Scientist: This site on cytochrome b from the Rhizobium/Agrobacterium group, possibly a single domain of the protein, mixes acidic loops with hydrophobic side chains on a helix and strands. How can a nanobody cover the greasy parts without stranding polar groups away from water?

The target sequence: METVVYGFQISPDFDDEFVFAATQERCQEECVQHRNDILTSSDQYGAHNPLGAMAIYRFTLKSLSTNELLTVLNDEHLDLLKNAVVERKLVAVVAE

The starting nanobody, numbered sequentially rather than by an antibody scheme: QVQLQESGGGLVQAGGSLRLSCAVSGSVSRPVIMDWYRQAPGKQRELVASLITSDNTSYADSVKGRFTITRDNAKNTVYLQMNSLKPEDTAVYYCHALRYTYRRGYSPENYWGQGTQVTVSS

The predicted pose of the binder on its target:
């Protein structure tokens, strides 16, 4: 049995770190909010270029064994979540 | 918790170069914004360089063209390459990071390193 979640890049520079949500709509909403927080913080320093685009991906995860699930739940770096991904599909990009 | 460890400071002749490093550890997610500040004796701490992405960096006017901030995401380390150093660059240099978490509505969490001394002799 496969599980689907959606994830947005936490930085345009990070292709392997995401914040996850249950639906594409919620994921995009949270990505927009996250981008606004970044831009608001950078204004404190008086200059910045436009923030780069952040991808929204649909992740299909394989069923996890008990051991794999325990490792994901206990692994603060989420490395084993990468091993559970069967498919990663670009579904949206947030640029503004 | 996020911990920042600066290294690479020291004594250097005017016109010389140094490369400062700031290693980031102790976090599930990487900080999104990384900065370098400096503080000379008797002066206020000032922003020197800021990095959001490889293509979104900014610099204080006093260091523009001489200093370059870069990031190695694989090592979770940010660098400050300092070229053409002047005695006026003498200061304690601090690494600073802004981390956002989804649990707190994307409120920033500020982290500071302990600082590394850079001394530029004439």
């Amino acid at each position: 049995m496969e599980t689907v979640v959606y994830g947005f890049q936490i930085s345009p520079d990070f292709d392997d770190e995401f914040v996850f949500a249950a639906t594409q709509e919620r994921c995009q909403e949270e990505c927009v909010q996250h981008r606004n927080d970044i831009l608001t913080s950078s204004d404190q320093y008086g200059a910045h270029n436009p923030l780069g685009a952040m991808a929204i991906y649909r992740f299909t995860l394989k069923s996890l064994s008990t051991n794999e699930l325990l490792t994901v739940l206990n692994d603060e770096h989420l490395d084993l979540l990468k091993n559970a991904v069967v498919e990663r599909k670009l579904v949206a990009v947030v640029a503004e | 918790q996020v911990q920042l460890q600066e290294s690479g400071g020291g004594l250097v002749q005017a016109g010389g170069s140094l490369r400062l490093s700031c290693a980031v550890s102790g976090s599930v997610s990487r900080p999104v914004i990384m900065d370098w500040y400096r503080q000379a004796p008797g002066k206020q701490r000032e922003l020197v360089a800021s990095l959001i992405t490889s293509d979104n960096t900014s610099y204080a006017d006093s260091v523009k063209g001489r200093f370059t901030i870069t990031r190695d995401n694989a090592k979770n380390t940010v660098y400050l390459q300092m070229n053409s150093l002047k005695p006026e660059d003498t200061a304690v240099y601090y690494c600073h990071a802004l981390r956002y978490t989804y649990r707190r509505g994307y409120s920033p969490e500020n982290y500071w390193g302990q600082g590394t001394q850079v001394t530029v002799s004439s």

Colleague: We can compare each nanobody mutant with the baseline, the best design so far. All structures and binding effects here are computed predictions, not measurements.

Scientist: What do S29D in CDR1 and S50P in CDR2 do together?

Colleague: The mutant ranks worse. Ser29 originally grazes target Ile10 and Glu17, and Ser50 brushes target Tyr45. The mutant has no reliable pose, so charge repulsion and a constrained backbone are only possible explanations.

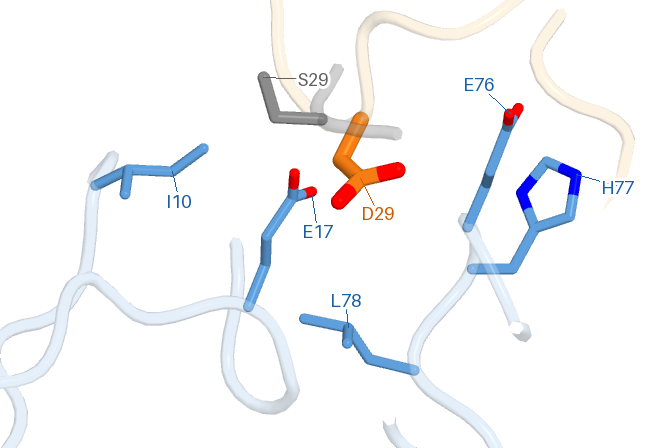
S29D, overlaid on the earlier pose near target Ile10 and Glu17, with the old side chain gray, the new one orange and target residues blue. Only one of the repeated predictions is pictured each time, with dashes for its possible hydrogen bonds; the description keeps to bonds found in a majority of the models.

Scientist: And Y100F, in CDR3?

Colleague: It is expected to enhance affinity and becomes the baseline. Phenylalanine gives up tyrosine's hydrogen bonds to target Ser41 and the Asp37 backbone, but rests against both, plus His34 and Ile38. Apparently this helix face rewards the ring without needing the hydroxyl.

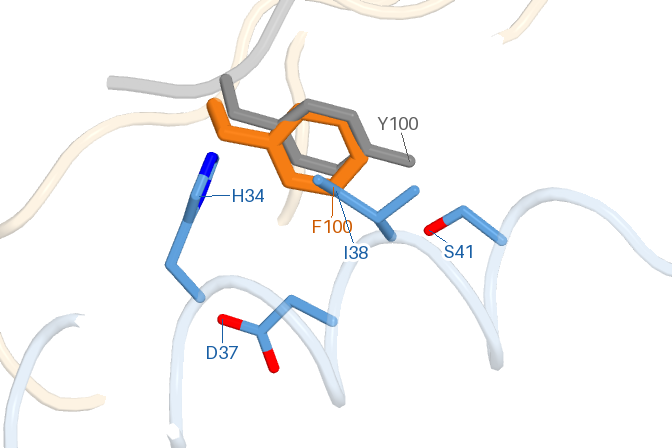
Y100F beside target His34, Asp37, Ile38 and Ser41.

Scientist: What about S29R with T53S in CDR2?

Colleague: The calculation favors the pair, and both carry forward. Arg29 turns a glancing contact with target Glu17 into a salt bridge and hydrogen-bonds to the Phe18 backbone. Ser53 stays against target Pro12, trading contact with Asp13 for a hydrogen bond to the Leu51 backbone.

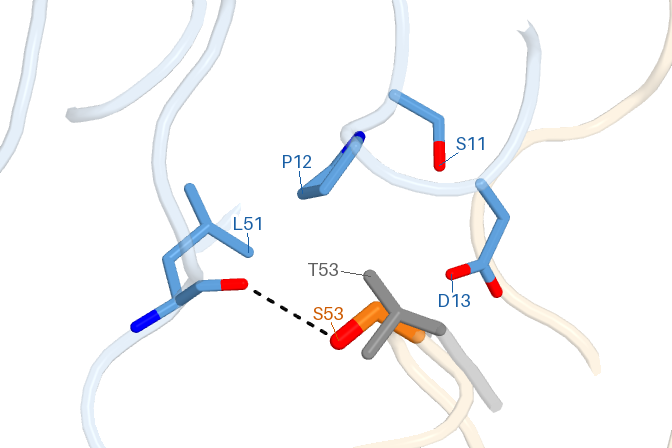
T53S near target Pro12, Asp13 and Leu51.

Scientist: Suppose we reverse just one, with S53T?

Colleague: It ranks about the same, so Ser53 stays. Threonine keeps the contact with target Pro12 but loses the bond to Leu51. That suggests Arg29, complementing an acidic loop, supplies most of the preceding gain.

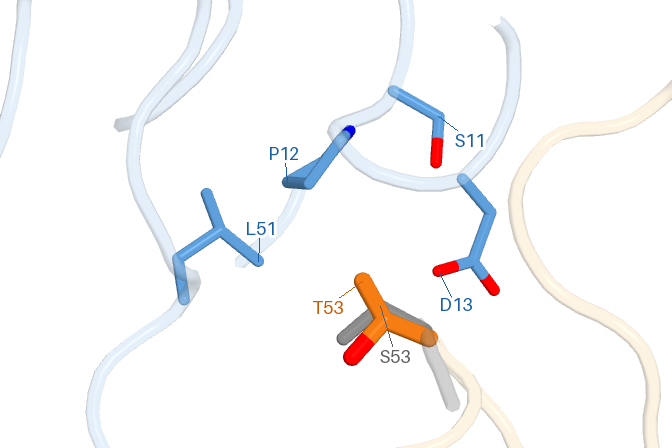
S53T near target Pro12 and Leu51.

Scientist: How do V32L in CDR1 and F100R fare?

Colleague: This is expected to be a much weaker binder, and no dependable pose emerges. In the baseline, Val32 touches target Ile10 and Ile38 while Phe100 covers the helix. Extra bulk at one or charge at the other could spoil that hydrophobic fit.

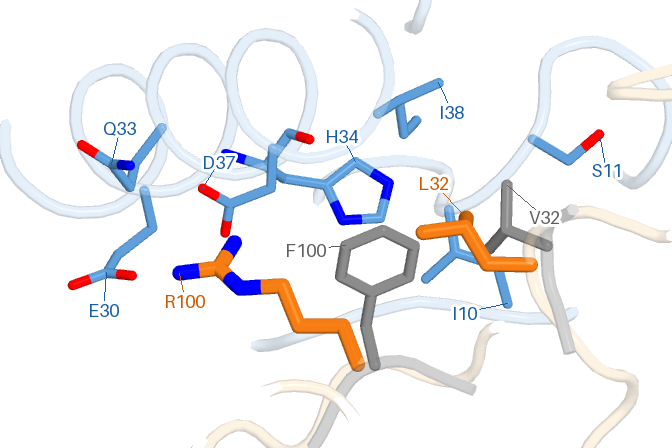
F100R and V32L near target Ile10, His34, Asp37 and Ile38.

Scientist: And S53Q with N56K, both in CDR2?

Colleague: They are strongly disfavored by the calculation. Gln53 bonds to the backbone of target Gly52 instead of Leu51. Lys56 replaces asparagine's bonds to target Gln44 and Asn49 with one to the Pro50 backbone, and framework contacts with target Tyr45 disappear. The longer side chains may displace the nanobody.

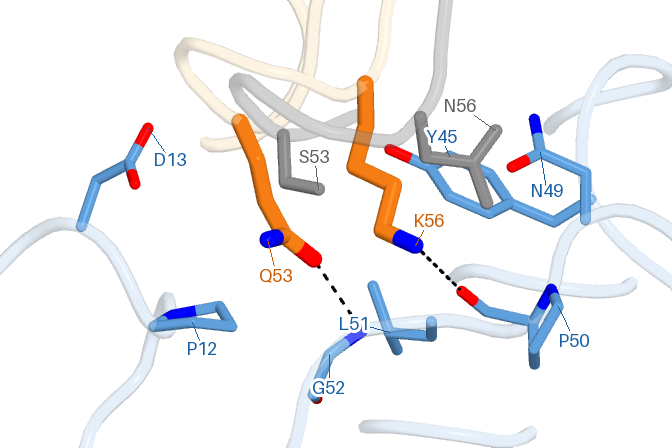
S53Q and N56K near target Pro12, Asn49, Pro50, Leu51 and Gly52.

Scientist: What happens with I33F in CDR1 and L98F in CDR3?

Colleague: The mutant ranks far worse. Baseline Ile33 lies against target Ile38, Ser41 and Ser42, and Leu98 also meets Ser41. The rings may crowd that stretch, though there is no trustworthy pose to show it.

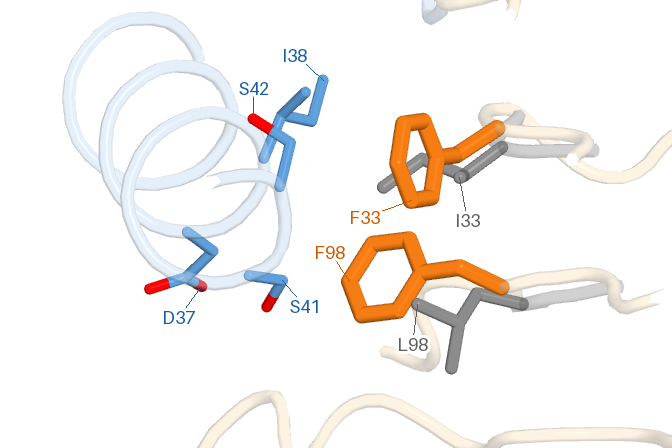
I33F and L98F near target Ile38, Ser41 and Ser42.

Scientist: And I33G with S54G in CDR2?

Colleague: Together they are expected to reduce affinity sharply, and the pose is uncertain. Glycine removes the side chain that meets target Ile38 and the Ser54 hydroxyl that bonds to target Asp13. It could also loosen both loops.

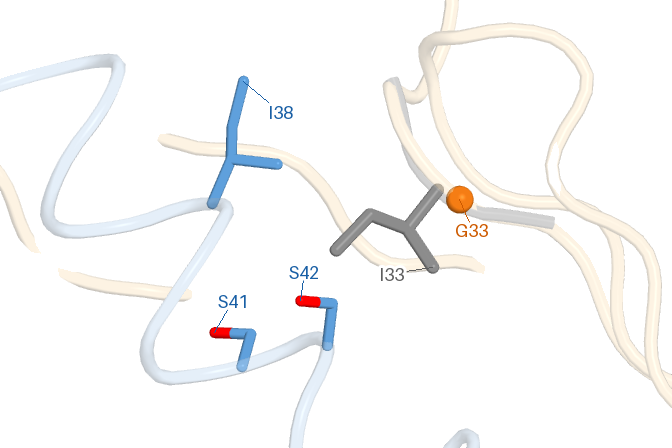
I33G near target Ile38, Ser41 and Ser42.

Scientist: What about L98I and Y102F in CDR3?

Colleague: This mutant is expected to be a stronger binder and takes over as baseline. Ile98 keeps leucine's contact with target Ser41. Phe102 loses a hydrogen bond to target His34 but still touches it, Ile10 and Val19, and adds Phe8. A nonpolar ring plausibly suits that patch, though either mutation could contribute.

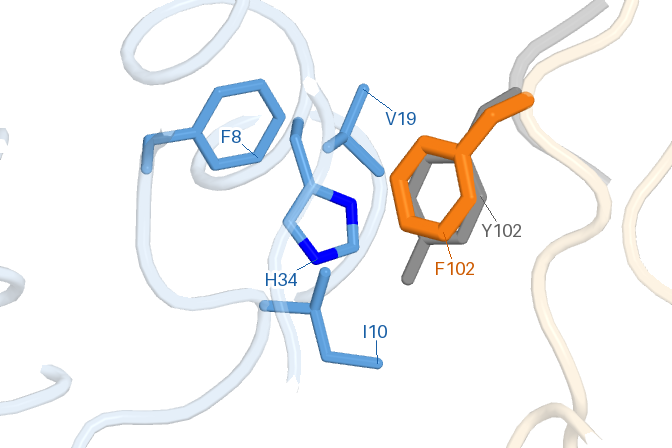
Y102F among target Phe8, Ile10, Val19 and His34.

Scientist: How about S50Y and Y59H, in CDR2?

Colleague: The ranking is essentially unchanged, so neither is kept. Position 50 exchanges target Gln44 for Tyr45 and Ala47, while position 59 loses its faint contact with Tyr45. Nanobody Ile33 also shifts from target Ser41 and Ser42 to Tyr45. Gains and losses seem to cancel.

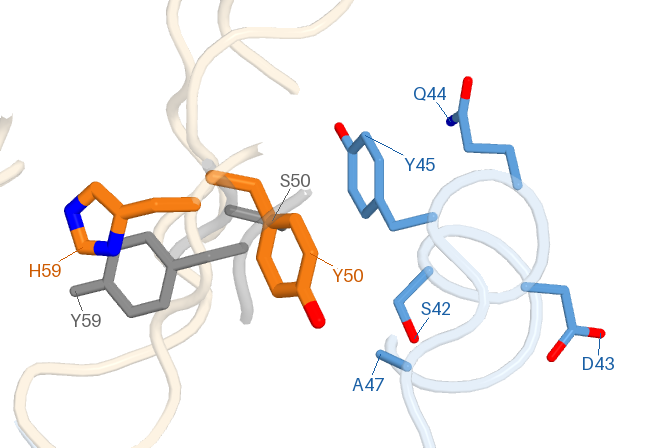
S50Y and Y59H near target Gln44, Tyr45 and Ala47.

Scientist: And R30V in CDR1 with F102M?

Colleague: The calculation heavily disfavors them. Val30 still touches target Phe14 and Glu17, but arginine's salt bridges to Asp16 and Glu17 are gone. Met102 no longer reaches target Phe8 or Ile10. Both charge pairing and hydrophobic coverage suffer, so either could be responsible.

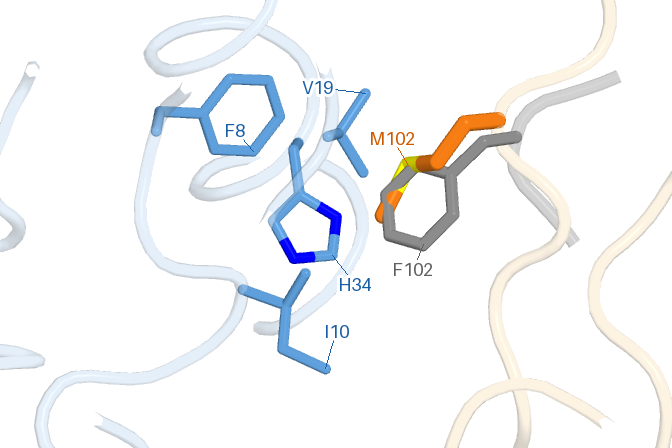
F102M near target Phe8, Ile10, Val19 and His34.

Scientist: What do S53T, S54G and F102I do?

Colleague: They rank worse. Ile102 keeps the ring's partners, but Thr53 drops the bond to target Leu51 and Gly54 holds target Asp13 by backbone alone. Nanobody Arg29 also loses its bonds to target Glu17 and Phe18. Since S53T alone was neutral earlier, the other mutations are likelier causes.

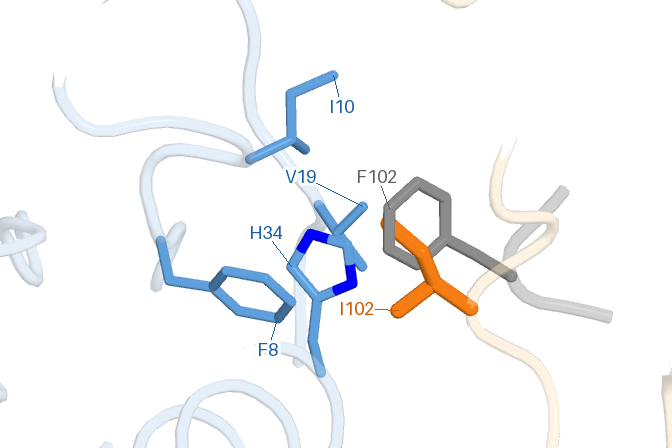
F102I near target Phe8, Ile10, Val19 and His34.

Scientist: And V32Y by itself?

Colleague: A large drop in affinity is expected. Tyrosine keeps target Ile10 and Ile38 and adds Ser11, Pro12 and Met54. However, nanobody Arg29 loses its salt bridge and Ile33 leaves target Ile38 and Ser41. The ring seems to gain contacts at its neighbors' expense.

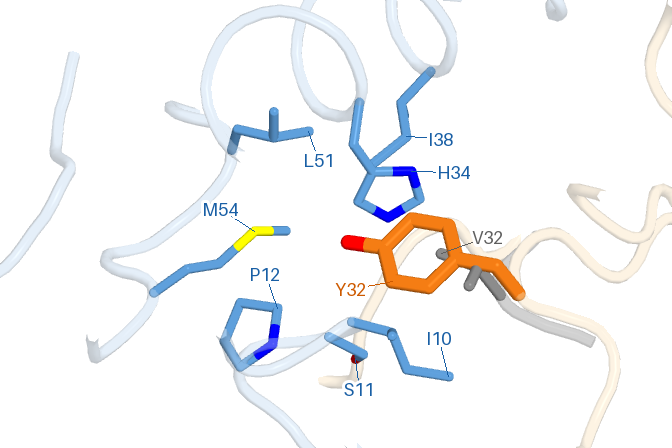
V32Y among target Ile10, Ser11, Pro12, Ile38 and Met54.

Scientist: What about I33L with F102L?

Colleague: That pair ranks far below the baseline. Leu33 loses target Ser41, Leu102 loses target Phe8 and Ile10, and nanobody Arg29's polar bonds go too. Both positions remain hydrophobic, so shape probably matters.

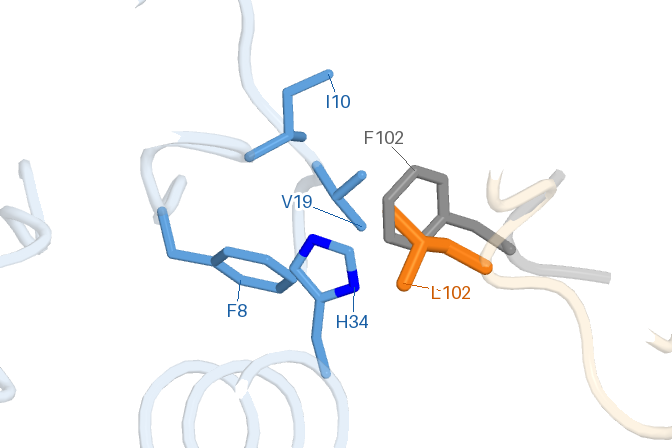
F102L near target Phe8, Ile10, Val19 and His34.

Scientist: And S53V, S54K and S58T across CDR2?

Colleague: The mutant is expected to be a weaker binder. Val53 cannot make serine's bond to target Leu51, and Lys54 keeps only the backbone bond to target Asp13, with no salt bridge. Thr58 loses the bond to target Tyr45's backbone. These lost hydrogen bonds may together explain it.

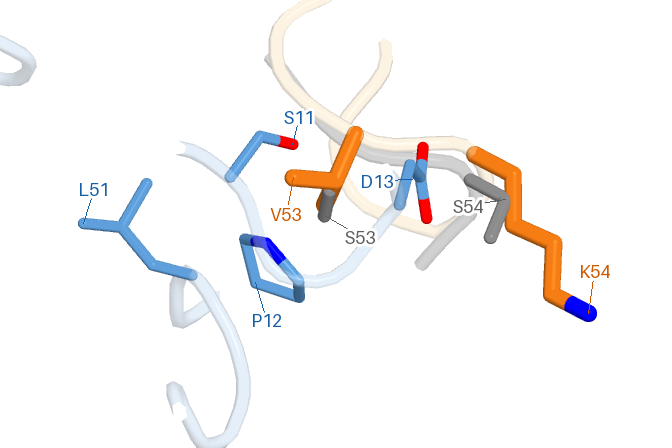
S53V and S54K near target Pro12, Asp13 and Leu51.

Scientist: How do V28S in CDR1 and I52L and D55S in CDR2 compare?

Colleague: They rank better, and all join the baseline. Ser55 bonds to the backbone of target Pro50 and Leu51, where aspartate had no lasting contact. Leu52 keeps target Ile38, Ser42 and Leu51 but releases Gln44, and Ser28 sheds valine's marginal contacts. The new hydrogen bonds are a plausible cause, though Ser55 is never tested alone.

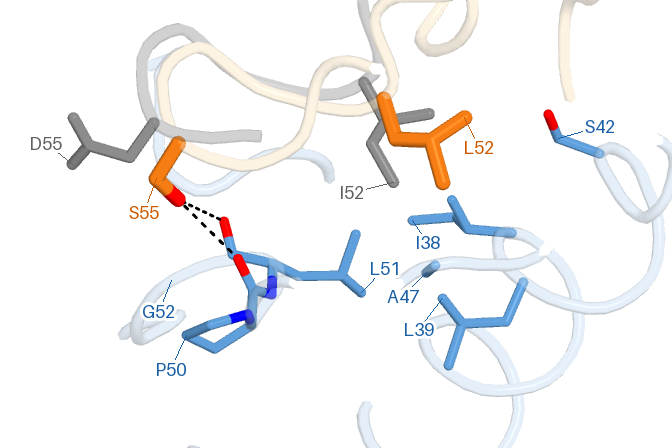
I52L and D55S near target Ile38, Ser42, Pro50 and Leu51.

Scientist: What of N56Y with T57N, also in CDR2?

Colleague: The calculation disfavors them. Tyr56 spreads onto target Leu39, His48 and Pro50, bonding to Gln44 and His48, but loses asparagine's bond to the Asn49 backbone. Asn57 loses a slight touch on that residue, and nanobody Leu52 leaves target Leu51. The contacts don't clearly explain the decline.

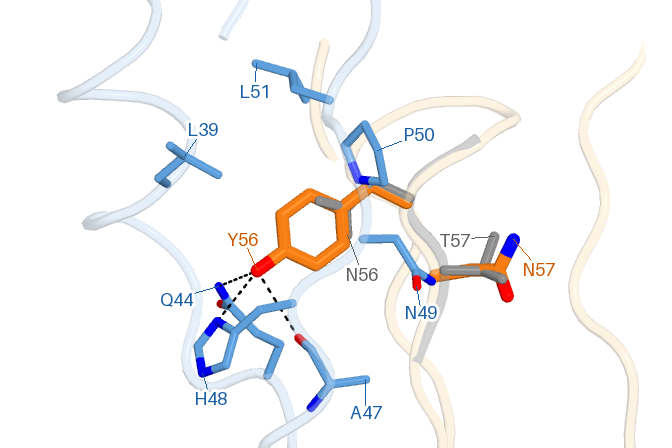
N56Y and T57N near target Gln44, His48, Asn49 and Leu51.

Scientist: And V32T?

Colleague: It is expected to reduce affinity. Threonine keeps target Ile38 but loses Ile10. It is close to valine in size, so the likely problem is a hydroxyl replacing a methyl between hydrophobic partners.

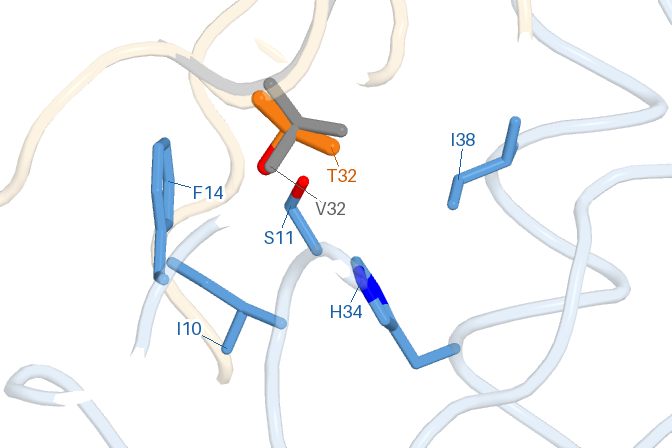
V32T near target Ile10 and Ile38.

Scientist: What does R30M do?

Colleague: It ranks much worse. Methionine only skims target Glu17, losing the salt bridges to Asp16 and Glu17 and the contact with Phe14. Nanobody Ile33 and Leu52 also leave target Ile38. As with valine here, losing the charge seems to remove an anchor.

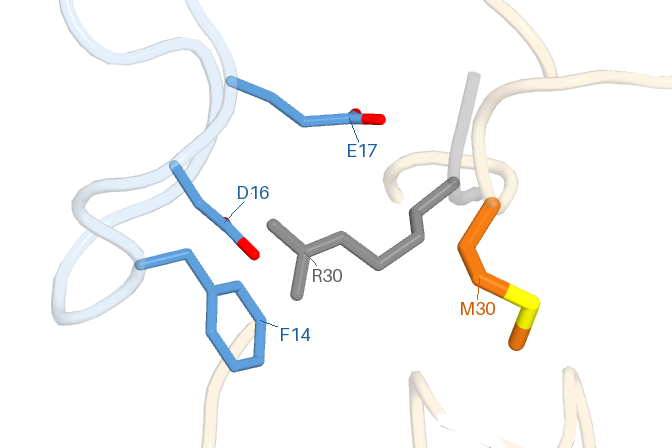
R30M near target Phe14, Asp16 and Glu17.

Scientist: Which design comes out best overall?

Colleague: The one carrying V28S, S29R, I52L, T53S, D55S, L98I, Y100F and Y102F. It ranks far better than the start, with a confidently predicted interface.

Its sequence: QVQLQESGGGLVQAGGSLRLSCAVSGSSRRPVIMDWYRQAPGKQRELVASLLSSSNTSYADSVKGRFTITRDNAKNTVYLQMNSLKPEDTAVYYCHAIRFTFRRGYSPENYWGQGTQVTVSS

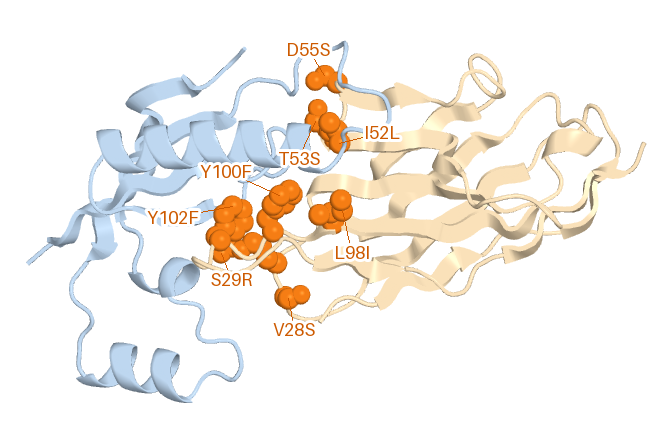
The final complex, with the target pale blue, the nanobody pale orange and side chains differing from the start as orange spheres.

Scientist: So what does this target want from a binder?

Colleague: The predictions favor arginines at nanobody positions 29 and 30 beside the acidic loop, with Arg30 pairing with target Asp16 and Glu17. They favor a closely fitted hydrophobic center: Val32, Ile33 and Leu52 around target Ile38, Phe100 on the helix, and Phe102 against target Phe8, Ile10 and Val19. Small polar side chains at nanobody positions 53 to 56 suit target Asp13 and the backbone from Asn49 to Leu51, although 53 tolerates threonine.

They argue against removing the charge at 30 or adding bulk or polarity at 32. With less certainty, because the mutations come in combinations, they also discourage replacing Ile33, giving up the rings at 100 and 102, or putting long side chains at 53, 54 and 56.